Variants of a minibinder against a bacterial response regulatory domain

The target is a bacterial response regulatory domain-containing protein.

Target sequence: MRIALLEDDPFQSEVIVQILSQSGHDVVTYTDGSTLLRMLGRSSYDMLILDWHTPGMLGIDVLSVVRSRHKDVLPVLFVTAEEGEKSLVRALTHGADDYIAKPFRIAELRARVDALLRRAYPIPYGRLPFAVGPYHFNPQRQQVTLHGEPVTLTGIEFQLALLLFSNVGRTLSRDHIFGQVWGRNSSEYTRTIDSHVSRIRMKLNVEPVNEVRLVAVYKHGYRVDHLRPADDMNALSDMDAAFYST

Starting binder sequence: MRKKRKLTKKERKRWEKHMEELAKYVKEDGPVAVKAIKKLLKRNPKFTEIFLSLFQYESGDTENLEVSFTDEDLDEFVKEFKKEYKKEKEKQ

Predicted complex (target, then binder):
């Protein structure tokens, strides 16, 4: 997952980066709220972590702007040195999803981040781990490996990859993909399906050498094909159906 | 594989000595100290456990602190940090 962190203390920032990197997250750090807000228009993040006290713009003011732009889509965790009832009430009233008090425990920070991400980017009910050639998907952990190596994806990128690789050999329409990955409130997004498909193609190295092909079906949508030696003769394999049933 | 263990009284005293020394570097030039830590951890990811364990100790969460690294590993961390700090300081 890609996380933006607003923290002006460079030591606290590095501690948080190391904790979350051990969980496989990519953390981008900011020391001022104005820069963070500008970069939210240029980059995609799955979550924000905001310190309450930063120079210039307070974390609560950053939250207010974020909520006016993103409504209730982007998960926000507050980190605060003050645990008083007033700080908690203000954070939640302004639309924070959770908070954590400094000094925090490593396990607590990790658990709260993971819980917020699970709630915001839920795994479809009933999906089990599966494989397509060298690709191994774990929907519950929101993880994918290629040849046993983890591939870092954002939440949206993972959901898109999961949808396509769960439906090998089936063309998914653009409307279906939007509804499943971005939800019914997709009017808030500024990016296209095409740009996200291009990103997952690059990050997952979707090439015939890895036994897969990602096909743009003109005026329809996208499809992932599973290739084998003499690949076209086995495109309709019953083994694919059996794999999903176990 | 090494088992995790709790710190002995002797190890705690040694850790506190090292932490006092490291705190002097952070107080002298916090930004340079952090740059040095970042480079050290990127070059040797095994030092991440040491870094986070020192943070856990400093934060007061000591009752359940268990480590898998040796005193020699901690000494190496401190030595390599000082070397990297000096290097970063000279760039100013």

Every structure and binding effect described here is computed rather than measured.

What happens when the starting binder takes K38G in helix 2 and D61E in a loop? The predicted effect is strongly negative. K38 originally lies against the target's E14, and D61 forms a salt bridge with the target's R105, but the mutant cannot be placed reliably. Glycine removes a side chain and can loosen a helix, while glutamate keeps the charge but extends its reach. Either swap could contribute.

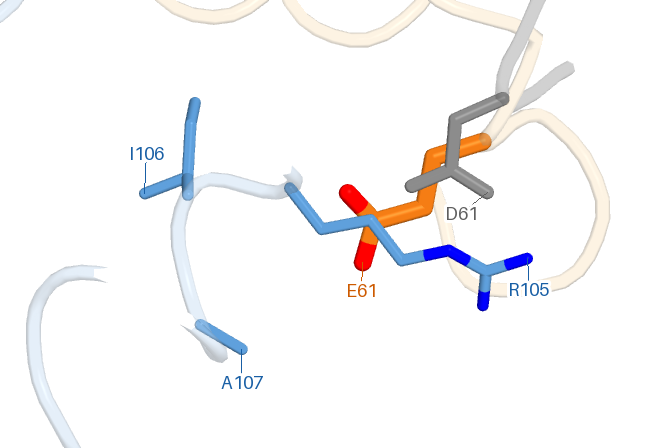
D61E beside the target's R105, I106 and A107, with the old side chain in gray, the new one in orange and target residues in blue. Here and below, any dashes link polar atoms that lie close in one sampled model; some don't hold up in repeat predictions, and the text doesn't count them.

How does K38Y fare on its own? It is predicted to bind worse than the start. Its position on the target is uncertain, but a neutral ring plausibly suits the target's acidic E14 less than a flexible, positive lysine does.

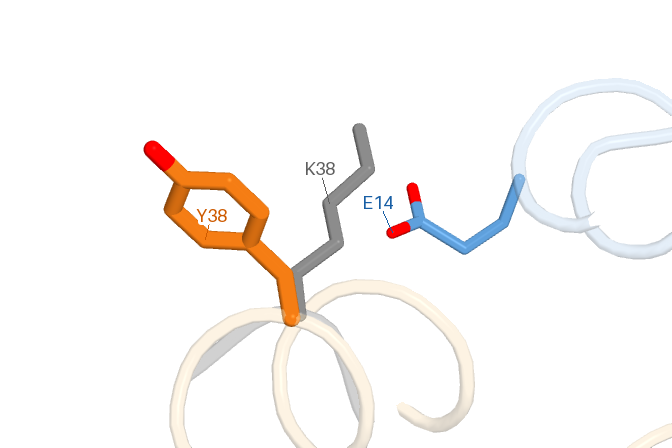
K38Y next to the target's E14.

What does L52W do in helix 3? Predicted affinity is lower. The leucine sits among the target's Q18, I19, Q22 and I106. No dependable arrangement emerges with tryptophan, which may be too bulky for that space.

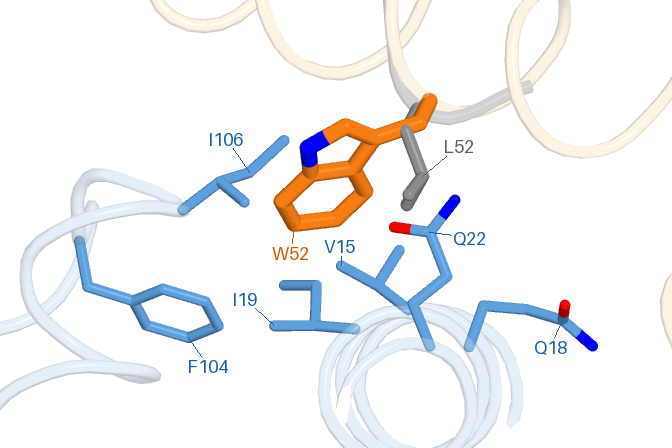
L52W laid onto the earlier design's pose, among the target's V15, Q18, I19, Q22, F104 and I106.

How does the binder respond to the loop swap E66Q? Predicted binding is essentially unchanged. Neither side chain keeps a lasting contact with the target, which probably explains why the charge matters little. The start remains the best design so far.

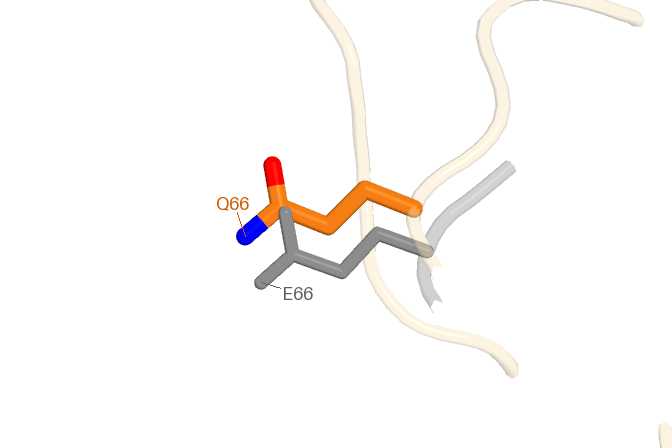
E66Q, with no target residue close enough to be drawn.

What comes of pairing F51I with L52R in helix 3? The result is a large predicted loss. F51 covers the target's F11, E14, V15 and Q18, with L52 continuing the nonpolar surface beside it. The mutant has no clear binding mode. Shrinking one side chain and charging the next could disrupt this patch, though their separate effects are unknown.

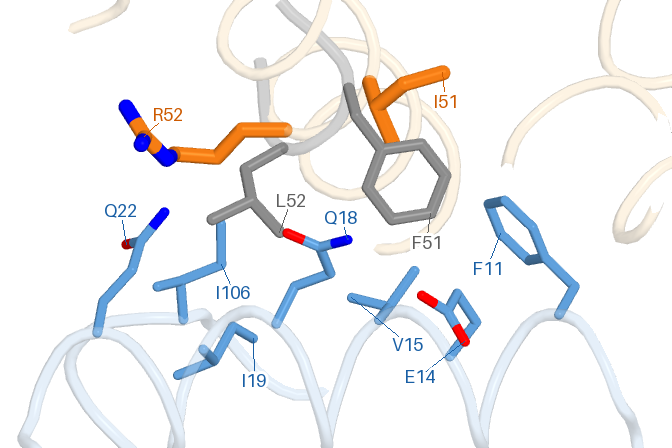
F51I and L52R with the target's F11, E14, V15, Q18, I19, Q22 and I106.

And V34T in helix 2 together with Q56Y in helix 3? This mutant is predicted to bind far worse. V34 rests on the target's P10 and F11, whereas Q56 only grazes the target's I106. Threonine puts a hydroxyl at a nonpolar contact and tyrosine adds bulk, but without a trustworthy model of the complex, neither can be singled out.

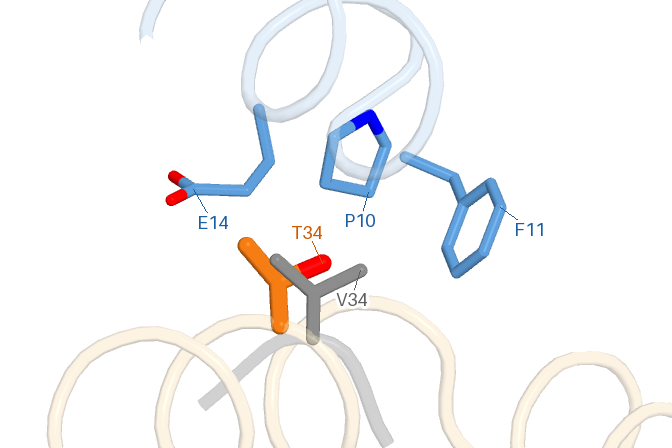
V34T near the target's P10, F11 and E14.

What follows from T48H in helix 3? The predicted effect is negative. T48 hydrogen-bonds to the target's Q18 and lies against both that residue and the target's Q22. The mutant's placement is unresolved, but a larger histidine may be unable to reproduce that short-range geometry.

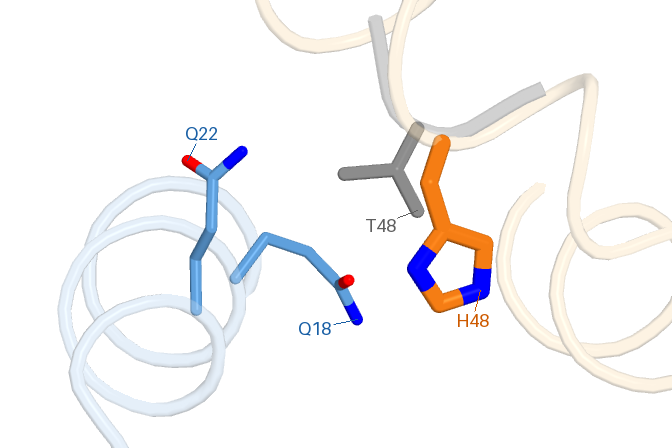
T48H beside the target's Q18 and Q22.

How does F55Y, also in helix 3, compare with the start? It is predicted to bind better and becomes the best design so far. F55 contacts the target's F11, V15, F104 and I106. With tyrosine the binder shifts, and the ring meets the target's D9, F11 and Q12, with a hydrogen bond to D9. The binder's V26 and A33 also reach the target's F11. These additions may outweigh the costs, which include T48 losing its hydrogen bond and the binder's K4 approaching the target's similarly charged R105.

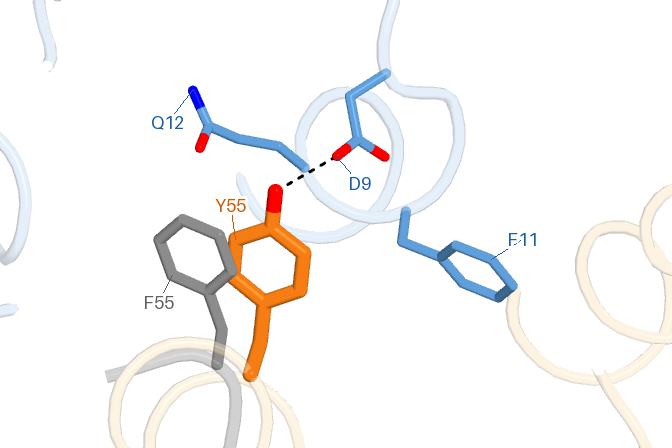
F55Y with the target's D9, F11 and Q12, the old binder laid onto the new pose.

With Y55 in place, what does G30E do in helix 2? Predicted affinity is higher, and the swap is kept. Glycine hardly reaches the target's F11, while glutamate lies against it. The benefit may come from that added packing or from a steadier helix, and need not reflect the negative charge.

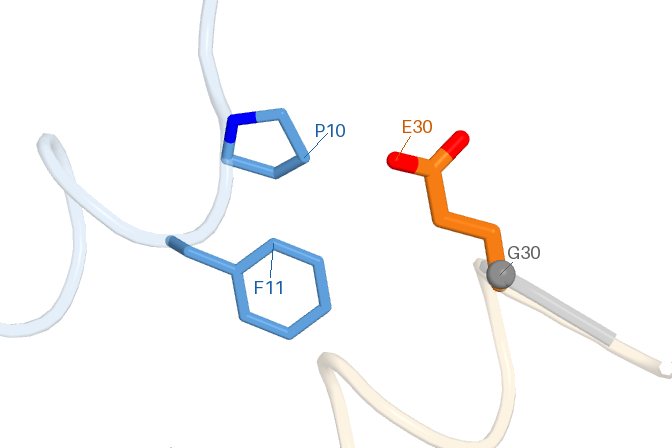
G30E near the target's P10 and F11.

What is the effect of E49D and F51V together in helix 3? They give a predicted gain, and both carry forward. E49 only brushes the target's I106, but the shorter D49 hydrogen-bonds to the target's Q22. V51 gives up most of the ring's contact with the target's F11 and V15. The binder shifts again, so T48 moves its hydrogen bond from the target's Q22 to Q18, and E30 bonds to the backbone of the target's F11 while nearing its acidic D9. The new polar contacts may compensate for lost packing, but neither swap is shown to help alone.

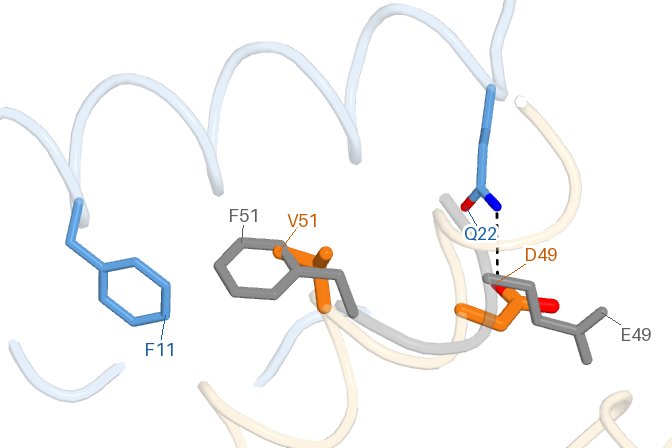
F51V and E49D with the target's F11 and Q22, the old binder laid onto the new pose.

How do E30Y and I37K in helix 2 fare alongside Y55F? Predicted affinity is far lower. In the best design so far, all three positions touch the target's F11. Y55 by now also lies against the target's V15, F104 and I106, and hydrogen-bonds to the F104 backbone. The mutant finds no convincing placement. Phenylalanine lacks the hydroxyl for that bond, lysine brings charge to a nonpolar contact, and Y30 adds bulk, so several causes are possible.

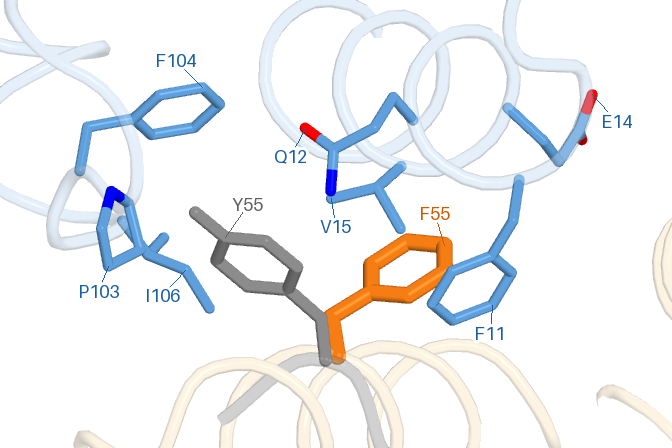
Y55F laid onto the earlier design's pose, near target residues including F11, V15, F104 and I106.

What about combining E30K with V51F and E58M in helix 3? The predicted effect is positive, making this the best design so far. K30 replaces a like-charge encounter with a salt bridge to the target's D9, while still lying against its P10 and F11. The restored F51 spans the target's F11, E14, V15 and Q18. M58 reaches the target's F11, where E58 had no stable contact, although the binder's I37 loses touch with that ring. Each swap looks chemically helpful, and the credit belongs to the set.

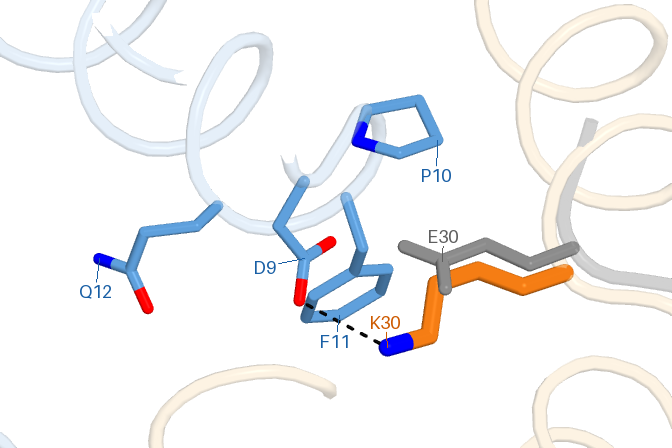
E30K with the target's D9, P10, F11 and Q12.

What does V26I do in helix 1? Predicted affinity stays about level, so V26 is retained. Both side chains rest on the target's F11, and the extra carbon appears to add little.

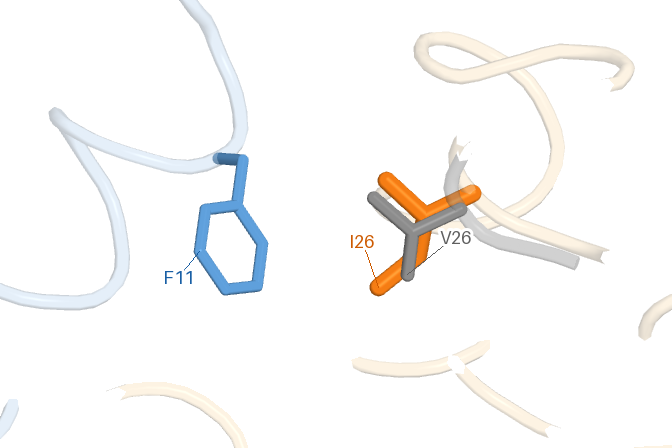
V26I beside the target's F11.

How does a mutant with P31N in helix 2 and L52R and L54V in helix 3 behave? It is predicted to bind far worse. Position 31 still skims the target's P10, and position 54 still meets its F11. R52 gains a hydrogen bond to the target's Q22, but abandons leucine's contacts with the target's V15 and I19 and approaches its positive R110. The binder's T48 also loses its hold on the target's Q18 and Q22. Arginine is a reasonable suspect, since both mutants containing it fare badly, but it is never tested alone.

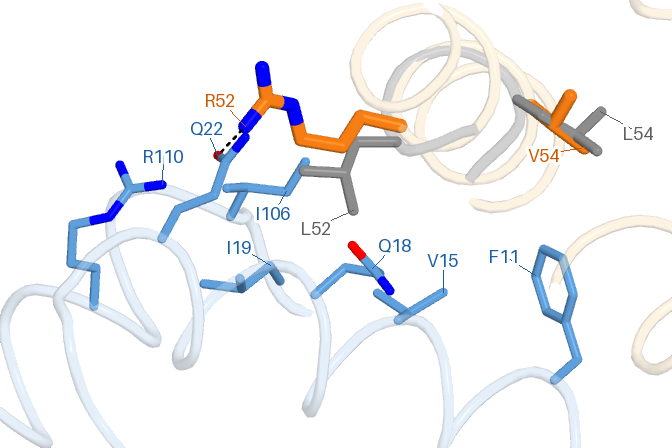
L52R and L54V among the target's F11, V15, Q18, I19, Q22, I106 and R110.

What results from D29N in a loop plus D73E and K79E in helix 4? The predicted effect is roughly neutral, and the swaps are not adopted. None of these positions consistently touches the target before or after, which fits the outcome.

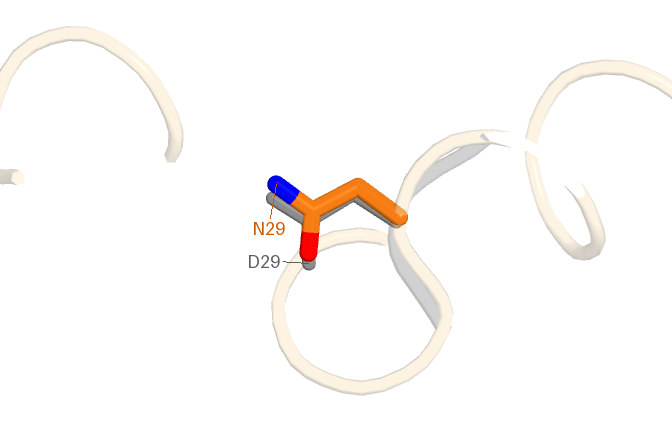
D29N, with no target residue near enough to be shown.

Where do K38A and L41Y in helix 2, together with M58G, leave the design? They bring a large predicted loss. L41 touches the target's Q18, and Y41 extends this to packing and hydrogen bonds with the target's E14 and Q18. However, A38 keeps little of lysine's contact with the target's E14, and G58 no longer holds its F11. Those losses, perhaps with a helix weakened by glycine, may outweigh the new bonds.

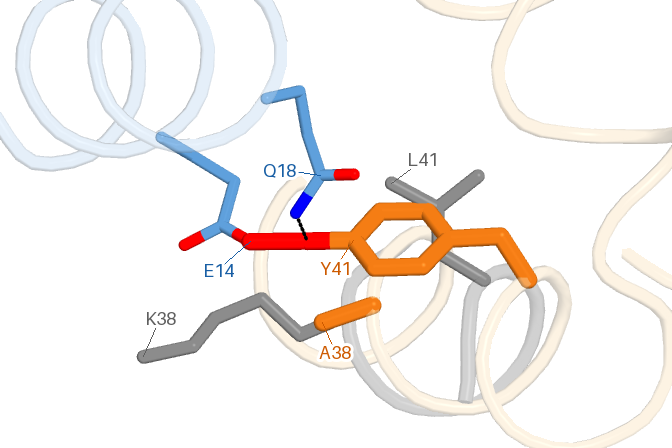
L41Y and K38A beside the target's E14 and Q18.

How do K38H, F51Y and Q56M perform as a group? Predicted affinity is lower. H38 keeps its contact with the target's E14 and adds a hydrogen bond. Y51 keeps the same neighbors and bonds to the backbone of the target's F11, while M56 lies against the target's I106 as Q56 does. The binder's K30 loses its packing against the target's D9, but the contacts do not clearly explain the result.

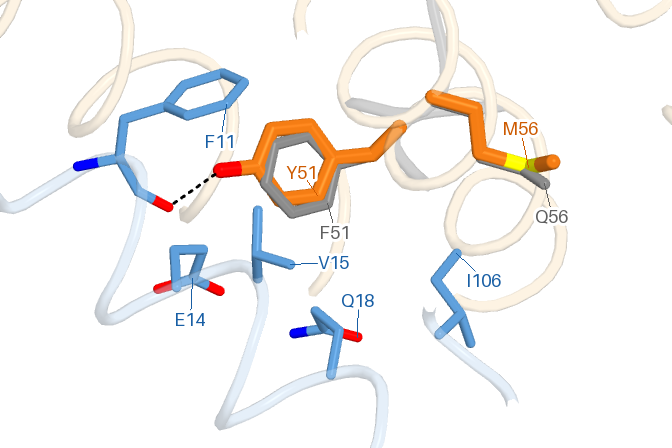
F51Y and Q56M with the target's F11, E14, V15, Q18 and I106.

What happens with F51K alone? The predicted effect is sharply negative. The phenylalanine lies across the target's F11, E14, V15 and Q18, and with lysine no reliable complex emerges. Since valine is tolerated here in an earlier design, placing a charge on this largely nonpolar patch is a likelier cause than losing the ring alone.

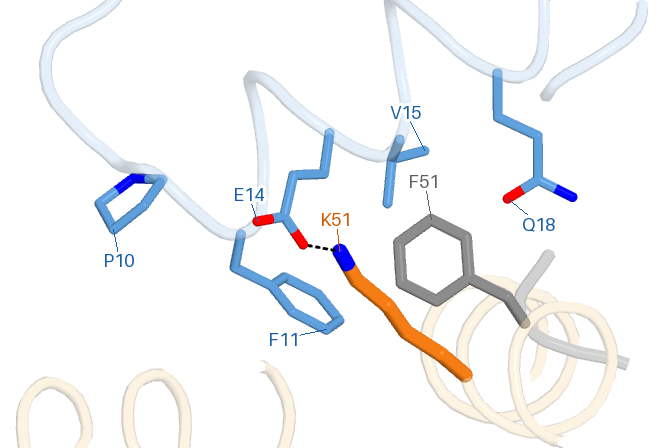
F51K near the target's P10, F11, E14, V15 and Q18.

The best design overall is the one produced by E30K, V51F and E58M. It differs from the start by G30K, E49D, F55Y and E58M, and it is predicted to bind far better, with a confidently modelled interface.

Final binder sequence: MRKKRKLTKKERKRWEKHMEELAKYVKEDKPVAVKAIKKLLKRNPKFTDIFLSLYQYMSGDTENLEVSFTDEDLDEFVKEFKKEYKKEKEKQ

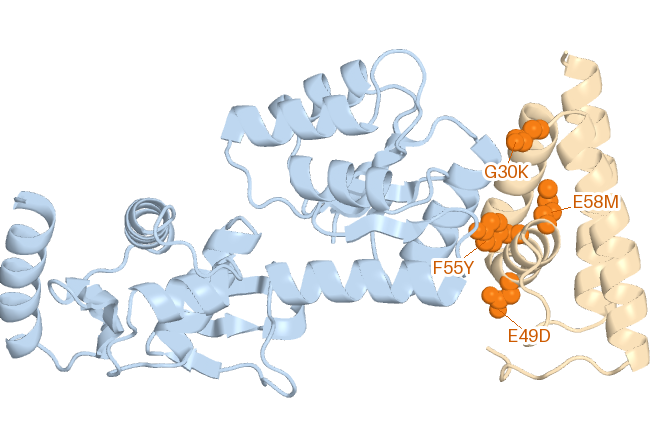
The whole final complex, with the target in pale blue, the binder in pale orange and the side chains that differ from the start as orange spheres.

The predictions favor a binder that surrounds the target's F11 and covers its neighboring V15, I19 and I106 with nonpolar side chains. The binder's V26, V34, F51, L52, L54 and M58 supply that surface. Tyrosine is preferred to phenylalanine at binder position 55, where it combines ring packing with a hydrogen bond, in the final model to the backbone of the target's F104. Binder position 30 benefits from a long, flexible side chain, and lysine there also pairs with the target's D9. Along the edge, the favored design keeps K38 by the target's E14, L41 and a compact T48 by its Q18, D49 by its Q22, and D61 by its R105.

The predictions argue most directly against lysine at binder position 51 and against larger rings in the form of Y38, H48 or W52. Combined swaps also caution against arginine at 52 and against stripping the side chains from 38 and 58. Extra hydrogen bonds do not guarantee a predicted gain, and the swaps tried away from the interface make little difference.